User: The target is a TfoX N-terminal domain-containing protein from Paracoccus, and the binder is a nanobody.

Target sequence: MARDARLEGAMRRDLGALPGLTERPMFGGLCFLLNRHMLCAIRQEGAMVRVGPARQAKVLAMTDVAPMIHQGRPSAGRVWLAGDSLSDDKTRARLAARAPETVRALPPKE

Starting design: EVQLVESGGGLVQAGGSLRLSCAASGFTFYILFSYWYRQAPGKQRVVVASINFLGNTKYSNSVKGRFTISRDNAKNTVYLQMNSLKPEDTAVYYCARLAGDGQTLDKHWGQGTQVTVSS

A model of the two together, with the target as the first chain:
């Protein structure tokens, strides 16, 4: 398991105290959820981040981003971010500001 | 079994060039990122170059303009062209690849290749 407490703490600070925000160890790291929708999952090697279908093409133009591929197909609205990019406060703050907006547009999970 | 094999290291004079190769075999996941790291004696291993699934590249400030990462998907091989080499580039160079499928993410390392730049 490749937890990264420093990056987890930094992301926690950037997300702040959002109503409905929870944390769960998942996928070999720490997952942040809003209203049970995954915002991101932080681990040492990289993070899975929900960016939404509308922003995905723009985010994929970033050098430290790759598509999340499942069964040969890129996932809509989820990407992998290389671990070194989360150490950059500007990149992390941008993701923290935009991920909750994307998730709030989704139907509530039951 | 996943294997990464680096080659192309050696001894070179300052101002010279080397091309490192990293051949991959045995992957069952999609390779999302490929990296070159280096570790100088007594120092931490640091990333010097990366290339993502879409071909976008990134370099550390210390090598930008001198090193070029590239890949050949047909050979499943990643390269590091190192030009204008300096003694401070002396290090063991490691290839690393971050592979994923769905929510699975695994990082794999090569054994390293020595680069020595004499003044």
């Amino acid at each position: 398991m490749a937890r990264d407490a420093r990056l987890e703490g930094a992301m926690r600070r950037d997300l702040g105290a959002l109503p409905g925000l929870t944390e769960r160890p998942m996928f070999g790291g720490l997952c942040f959820l809003l209203n049970r929708h995954m915002l991101c999952a932080i681990r040492q090697e990289g993070a899975m981040v929900r960016v939404g279908p509308a922003r995905q093409a723009k985010v994929l133009a970033m050098t430290d981003v790759a598509p999340m591929i499942h069964q040969g197909r890129p996932s809509a609205g989820r990407v992998w971010l290389a671990g070194d990019s989360l150490s950059d406060d500007k990149t992390r703050a941008r993701l923290a500001a935009r991920a909750p907006e994307t998730v709030r547009a989704l139907p509530p999970k039951e | 079994e996943v294997q990464l094999v680096e080659s192309g290291g050696g001894l070179v004079q300052a101002g010279g060039s080397l091309r490192l190769s990293c051949a991959a075999s045995g992957f069952t996941f999609y390779i999302l990122f490929s990296y070159w790291y280096r570790q100088a004696p007594g120092k931490q291993r640091v990333v010097v170059a990366s290339i993502n699934f879409l071909g976008n590249t990134k370099y550390s400030n210390s090598v930008k303009g001198r090193f070029t990462i590239s890949r050949d998907n047909a050979k499943n091989t990643v390269y590091l062209q190192m030009n204008s080499l300096k003694p401070e580039d002396t290090a063991v160079y490691y290839c690393a690849r971050l592979a994923g499928d769905g929510q699975t993410l695994d990082k794999h390392w090569g054994q390293g290749t020595q680069v020595t730049v004499s003044s």

How does this design sit on the target?

Expert: All three binding loops take part, with residues numbered sequentially along each chain rather than by an antibody scheme. In CDR1, Tyr30 rests on the target's Ile69 and Gly72, while Phe33 covers its Asp64, Val65, Ala66 and Ala82. In CDR2, Asn52 and Asn56 hydrogen-bond to the target backbone, and Phe53 and Leu54 add nonpolar contacts. CDR3 reaches the target's Phe27, Arg43, Glu45 and Trp80.

Structures and binding effects alike are computed here, not measured. Each round makes swaps in the parent sequence, the best binder design so far.

User: What happens with Phe33 to Met and Tyr35 to Arg?

Expert: The pair gives a large predicted loss. Phe33 spreads its ring over the target's Val65 and its neighbors, whereas Tyr35 only grazes the target's Ala82. The variant has no reliable modelled position, so the contacts cannot single out either swap.

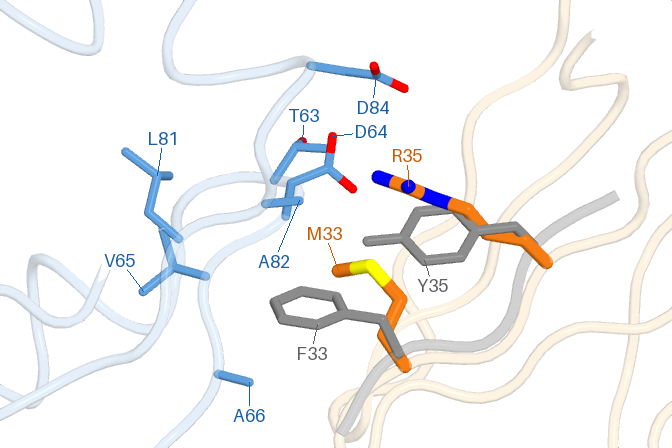
Phe33 to Met and Tyr35 to Arg near target Asp64 and Ala82, with old side chains gray, new ones orange and target residues blue. Dashes in these pictures mark polar contacts in a single prediction; the text goes by what most predictions agree on, which may be fewer bonds.

User: And Leu98 to Val with Leu105 to Asp, in CDR3?

Expert: This is also a large predicted loss. In the parent, Leu98 touches the target's Glu45, and Leu105 lies against its Gly46 and Trp80. Aspartate may be unwelcome near that glutamate, but the variant's placement is too uncertain to tell.

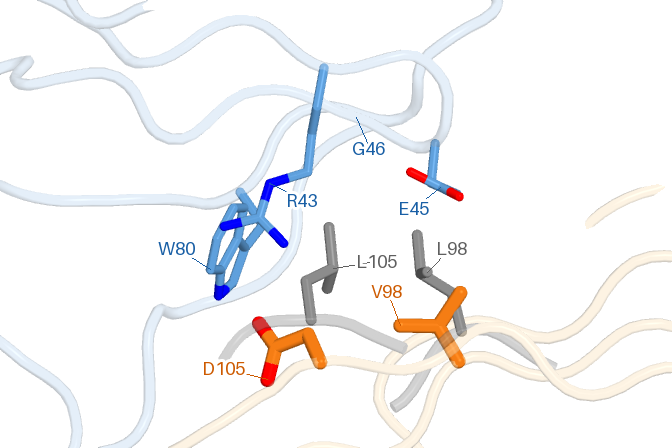
Leu98 to Val and Leu105 to Asp, laid onto the parent's pose beside target Glu45 and Trp80.

User: What about Gly102 to Glu and Gln103 to Leu?

Expert: They bring a predicted gain, and both enter the parent sequence. Gly102 offers only a backbone hydrogen bond to the target's Ile69, whereas Glu102 lies against its Met68 and His70 and hydrogen-bonds to the histidine. Leu103 keeps a backbone bond to the target's Arg43 but gives up glutamine's packing against target Phe27, Met48 and Met68. The glutamate's new contacts may explain the gain, though this round cannot separate the swaps.

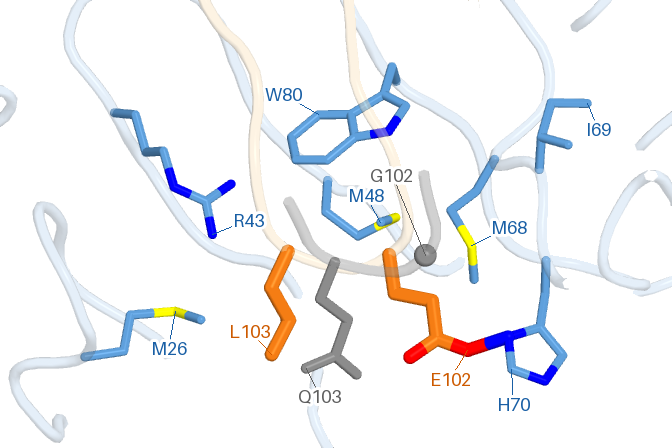
Gly102 to Glu and Gln103 to Leu among target Arg43, Met48, Met68 and His70.

User: How do Tyr35 to Gln and Asp101 to Ile fare?

Expert: A large loss is predicted. The parent's Tyr35 makes little contact, and Asp101 bonds to the target's Trp80 through its own backbone. With no dependable structure for the variant, these contacts leave the loss unexplained.

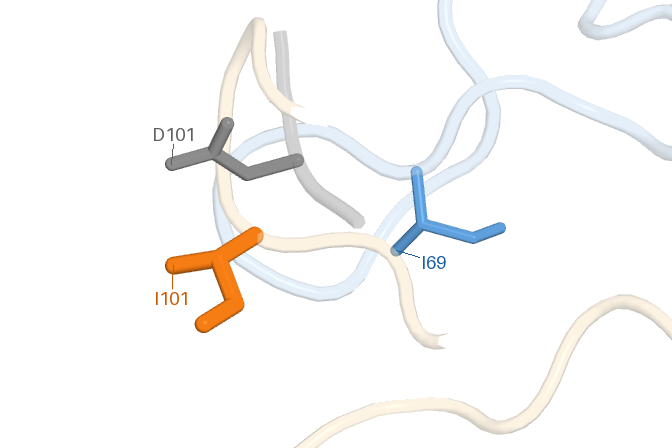
Asp101 to Ile beside target Ile69.

User: Suppose Phe33 to Met comes with Leu103 to Tyr?

Expert: That produces a large predicted loss, and the binder's position becomes uncertain. Methionine at 33 now features in two losses, hinting that it cannot match phenylalanine's fit against the target's Val65 and Ala66. Its partner swaps could also be responsible.

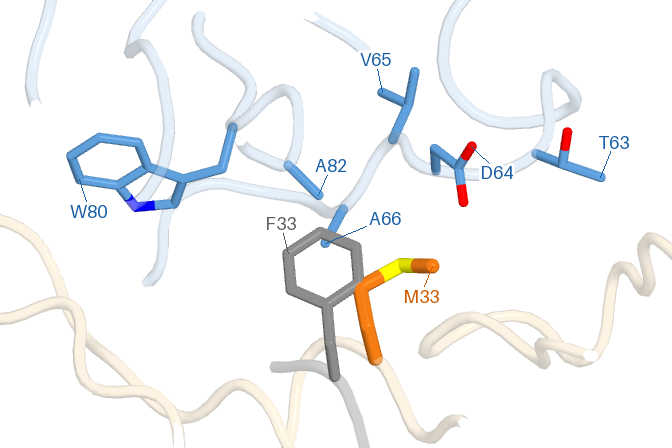
Phe33 to Met near target Val65, Ala66 and Trp80.

User: What do Thr57 to Ser and Thr104 to Asp do?

Expert: They cause a large predicted loss. Thr57 only brushes the target's Thr63, and Thr104 its Arg43 and Trp80. Such light contacts do not explain why the variant cannot be placed reliably.

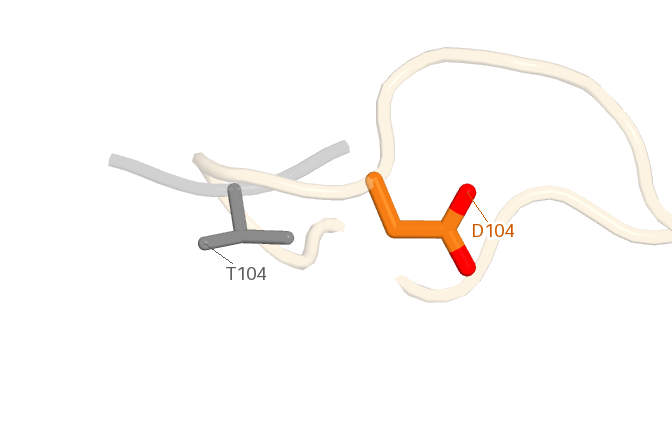
Thr104 to Asp, laid onto the parent's pose, with no target residue close enough to draw.

User: And Thr57 to Ile alone?

Expert: Predicted binding is essentially unchanged, so the parent stays. Either side chain merely skims the target's Thr63. Elsewhere in the binder, Leu54 and Leu98 gain packing, while Asn56 loses a hydrogen bond and Lys58 loses its salt bridge to the target's Asp64. These shifts may cancel out.

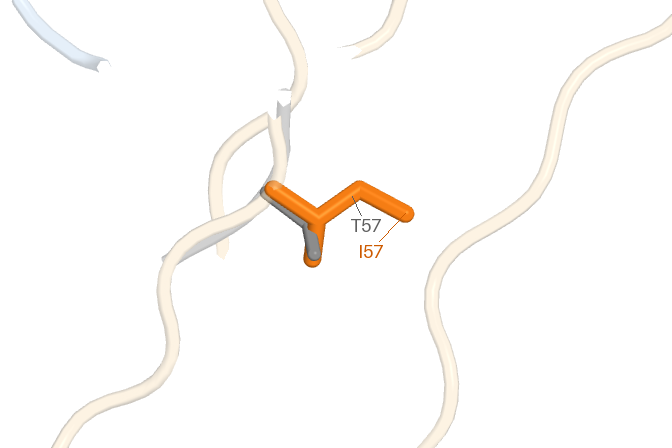
Thr57 to Ile, with no target residue near enough to show.

User: What comes of Tyr30 to Asn with Asn52 to Ser?

Expert: Together they give a large predicted loss. Tyr30 leans on the target's Ile69 and Gly72, and Asn52 bonds to the backbone of its Met62, Thr63 and Val65. Both replacements are shorter and may fall short of those partners, though the variant has no trustworthy pose to confirm it.

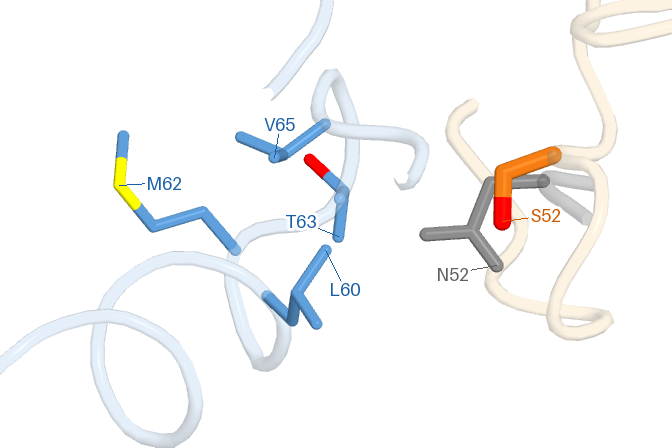
Asn52 to Ser near target Met62, Thr63 and Val65.

User: What follows from Asp101 to Arg?

Expert: The result is a large predicted gain, and Arg101 joins the parent sequence. Aspartate's backbone bond to the target's Trp80 gives way to a glancing contact with its Ile69, so the benefit seems indirect. Glu102 gains a bond to the backbone of the target's Gln71. Leu103 trades its bond to the target's Arg43 for packing against target Met38 and Met48. Arginine may favor a loop shape that settles leucine among these nonpolar side chains.

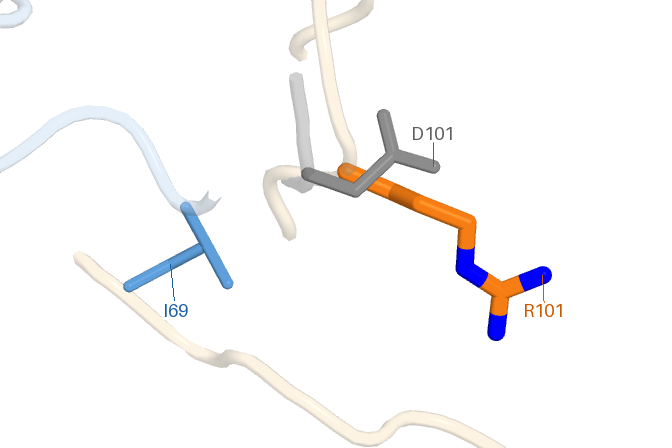
Asp101 to Arg beside target Ile69.

User: How about Asn56 to Ile and Leu105 to Ile?

Expert: The prediction is a large loss. Ile56 touches the target's Ala61 and Thr63 but cannot make asparagine's hydrogen bonds to the backbone of target Leu60 and Ala61. Ile105 retains leucine's contacts with the target's Arg43 and Trp80 but no longer meets its Glu45. The missing amide, the altered branching or both could be to blame.

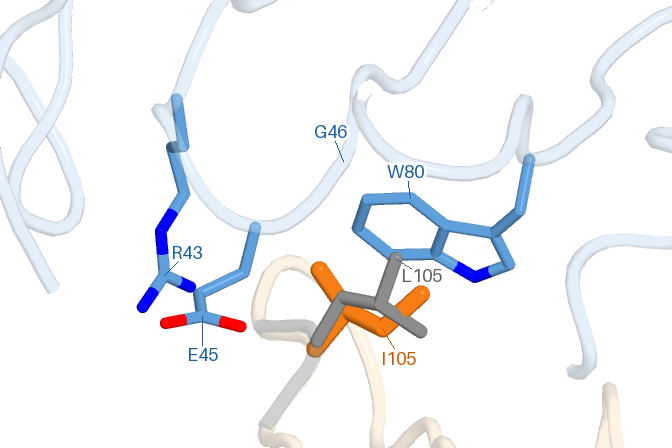
Leu105 to Ile near target Arg43, Glu45 and Trp80.

User: What if Tyr30 to Pro is paired with Thr57 to Ile?

Expert: This yields a predicted gain, and both swaps are carried forward. Pro30 still rests on the target's Ile69 but leaves its Gly72, and Ile57 remains peripheral. The binder's Tyr35 now hydrogen-bonds to the target's Asp64, while Lys58 loses its salt bridge there. Since Ile57 made no difference in an earlier parent, proline may be helping by stiffening CDR1, but it is not tested alone.

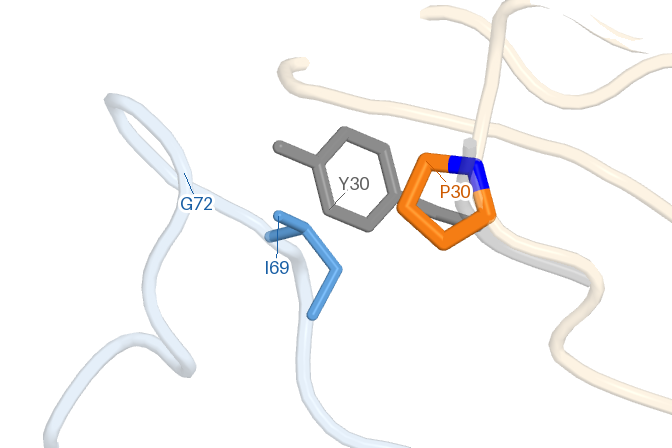
Tyr30 to Pro beside target Ile69 and Gly72.

User: And Leu103 to His with Leu105 to Trp?

Expert: A large predicted loss follows. Leu103 nestles among the target's Phe27, Met38 and Met48, and Leu105 fits against its Glu45 and Trp80. Histidine may be too polar for the first site or tryptophan too bulky for the second, but the variant cannot be positioned with confidence.

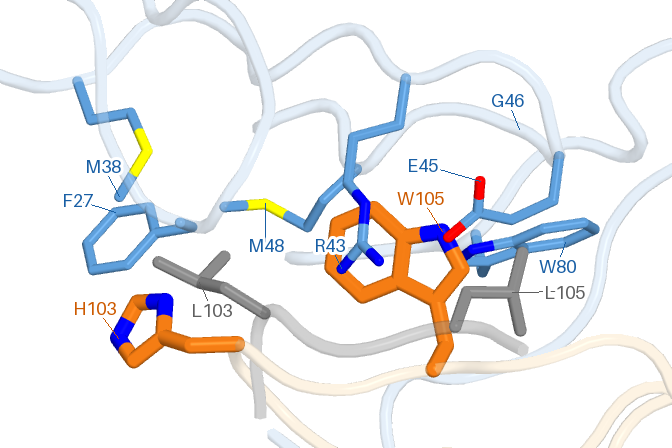
Leu103 to His and Leu105 to Trp among target Phe27, Met38, Met48 and Trp80.

User: What does Leu105 to Gln do by itself?

Expert: This single swap is enough for a large predicted loss, and it leaves no reliable pose. Leucine bonds to the target's Arg43 through its backbone, which glutamine could also do. The likelier problem is a polar amide replacing a nonpolar surface against the target's Trp80.

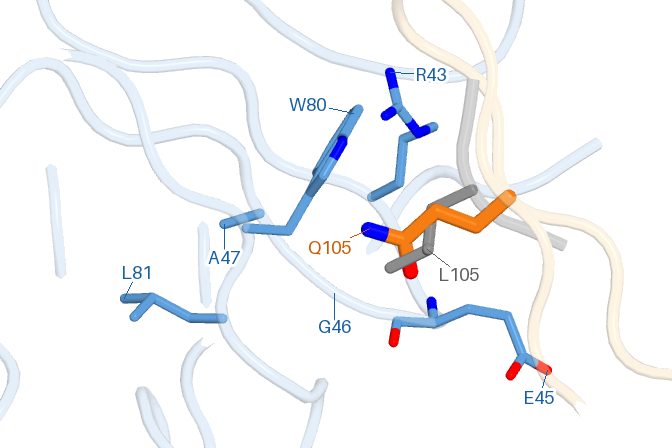
Leu105 to Gln near target Arg43, Glu45 and Trp80.

User: How do Arg101 to Val and Leu105 to Tyr compare with the parent?

Expert: They show a large predicted loss. Valine removes the arginine that seems to support CDR3's arrangement, and tyrosine brings a broad ring to leucine's place beside the target's Trp80. Either could matter, and the modelled complex is too uncertain to decide.

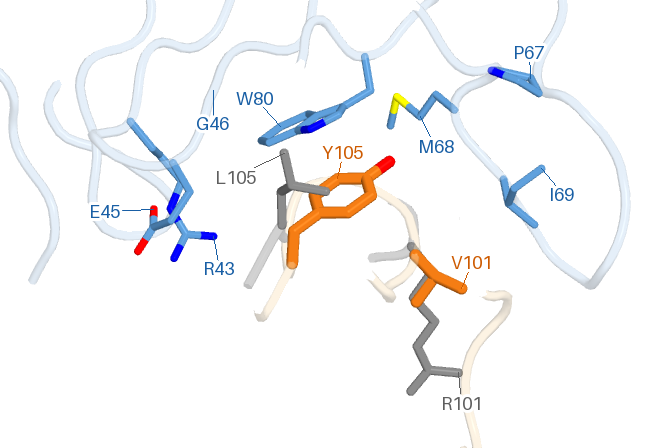
Arg101 to Val and Leu105 to Tyr near target Glu45, Ile69 and Trp80.

User: What about Leu32 to Tyr and Leu103 to Gln?

Expert: Here too the predicted loss is large. Tyr32 meets the target's Ala66 and Pro67 instead of its Ile69. Gln103 keeps contact with the target's Phe27 but not its Met38 or Met48, suggesting that an amide suits this greasy patch poorly. The binder's Lys58 regains its salt bridge, which evidently does not compensate.

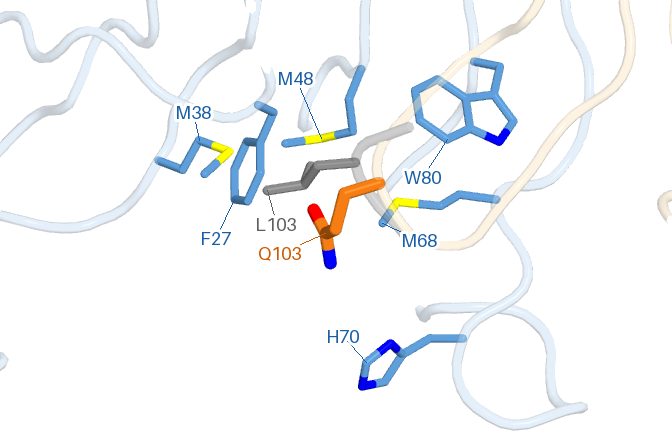
Leu103 to Gln among target Phe27, Met38 and Met48.

User: And Gly100 to Val with Leu105 to Glu?

Expert: That combination suffers a large predicted loss, with no dependable placement. Gly100 hardly reaches the target's Ile69, though its flexibility might matter to the loop. Glutamate at 105 would put a negative charge near the target's Glu45 and give up leucine's nonpolar packing.

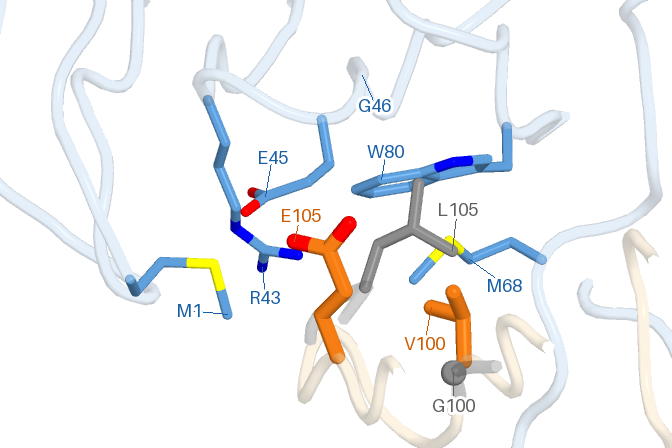
Gly100 to Val and Leu105 to Glu near target Arg43, Glu45, Met68 and Trp80.

User: What happens with Gly100 to Met and Leu103 to Ala?

Expert: The outcome is a large predicted loss. Met100 adds packing against the target's Met68, Ile69 and Trp80, but the small Ala103 reaches only its Phe27 and leaves its Met38 and Met48. Filling that patch may matter more than adding contacts nearby, although methionine could itself disturb the loop.

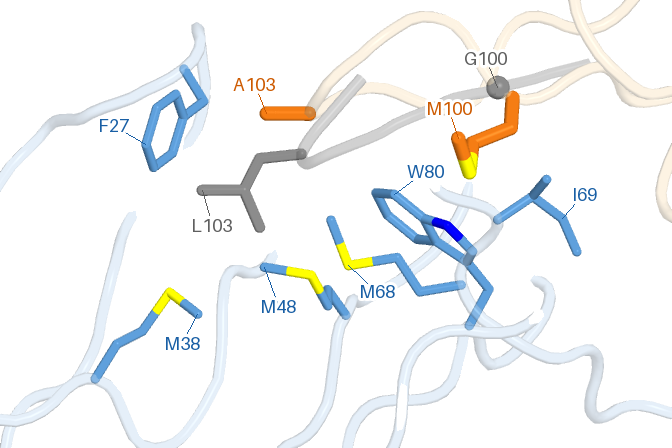
Gly100 to Met and Leu103 to Ala among target Phe27, Met48, Met68 and Trp80.

User: How do Phe33 to His and Arg101 to Tyr turn out?

Expert: They lead to a large predicted loss. In this parent, Phe33 covers the target's Trp80 as well as Asp64, Val65, Ala66 and Ala82. Histidine's smaller, more polar ring may suit that surface poorly, but Arg101 is gone too, and the variant's pose is unresolved.

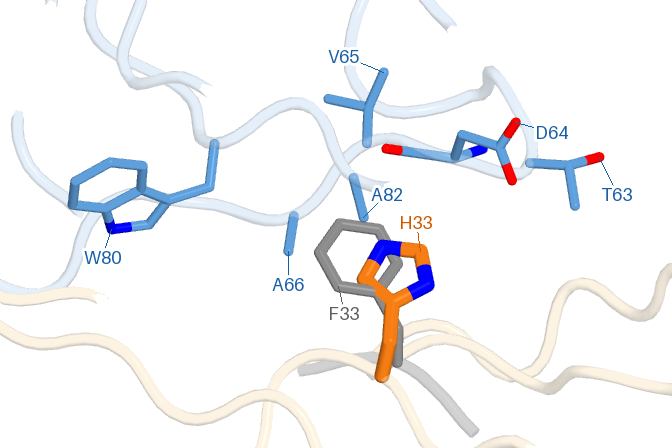
Phe33 to His near target Val65, Ala66, Trp80 and Ala82.

User: And Asn52 to Gln?

Expert: It gives a large predicted loss. Asn52 hydrogen-bonds to the backbone of the target's Met62, Thr63 and Val65, whereas Gln52 keeps only the bond to Val65. The binder's Tyr35 also loses its bond to the target's Asp64. The amide is the same, so one extra carbon probably pushes it out of position.

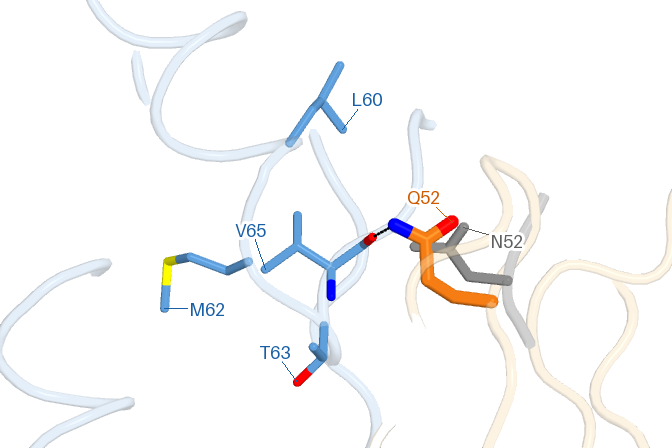
Asn52 to Gln near target Met62, Thr63 and Val65.

User: Which design is best overall, and what does this target want from a binder?

Expert: The best carries Tyr30 to Pro, Thr57 to Ile, Asp101 to Arg, Gly102 to Glu and Gln103 to Leu. It shows a large predicted gain over the start, with a confidently modelled interface.

Final design: EVQLVESGGGLVQAGGSLRLSCAASGFTFPILFSYWYRQAPGKQRVVVASINFLGNIKYSNSVKGRFTISRDNAKNTVYLQMNSLKPEDTAVYYCARLAGRELTLDKHWGQGTQVTVSS

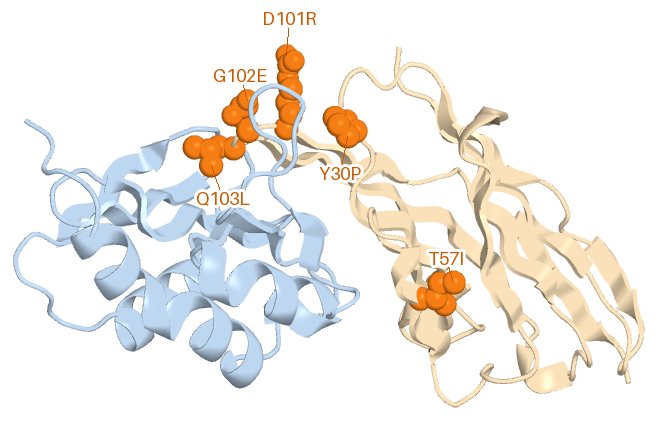
The whole final complex, with the target pale blue, the binder pale orange and side chains that differ from the start as orange spheres.

In CDR3, the predictions favor leucine at 103, against the target's Phe27, Met38 and Met48, and leucine at 105, against its Glu45 and Trp80. Glu102 supplies hydrogen bonds along the target's Ile69, His70 and Gln71. Arginine is favored at 101 despite making little direct contact.

In CDR1 and CDR2, they favor phenylalanine's nonpolar ring at 33 and asparagine's short amide at 52. Tyr35 and Asn56 add hydrogen bonds, while Pro30, Leu32 and Phe53 gather around the target's Ile69.

The clearest things to avoid are lengthening Asn52 and making Leu105 polar, since each alone brings a large predicted loss. Paired swaps also argue, less directly, against charged or bulky residues at 105, small or polar ones at 103, and replacing Phe33.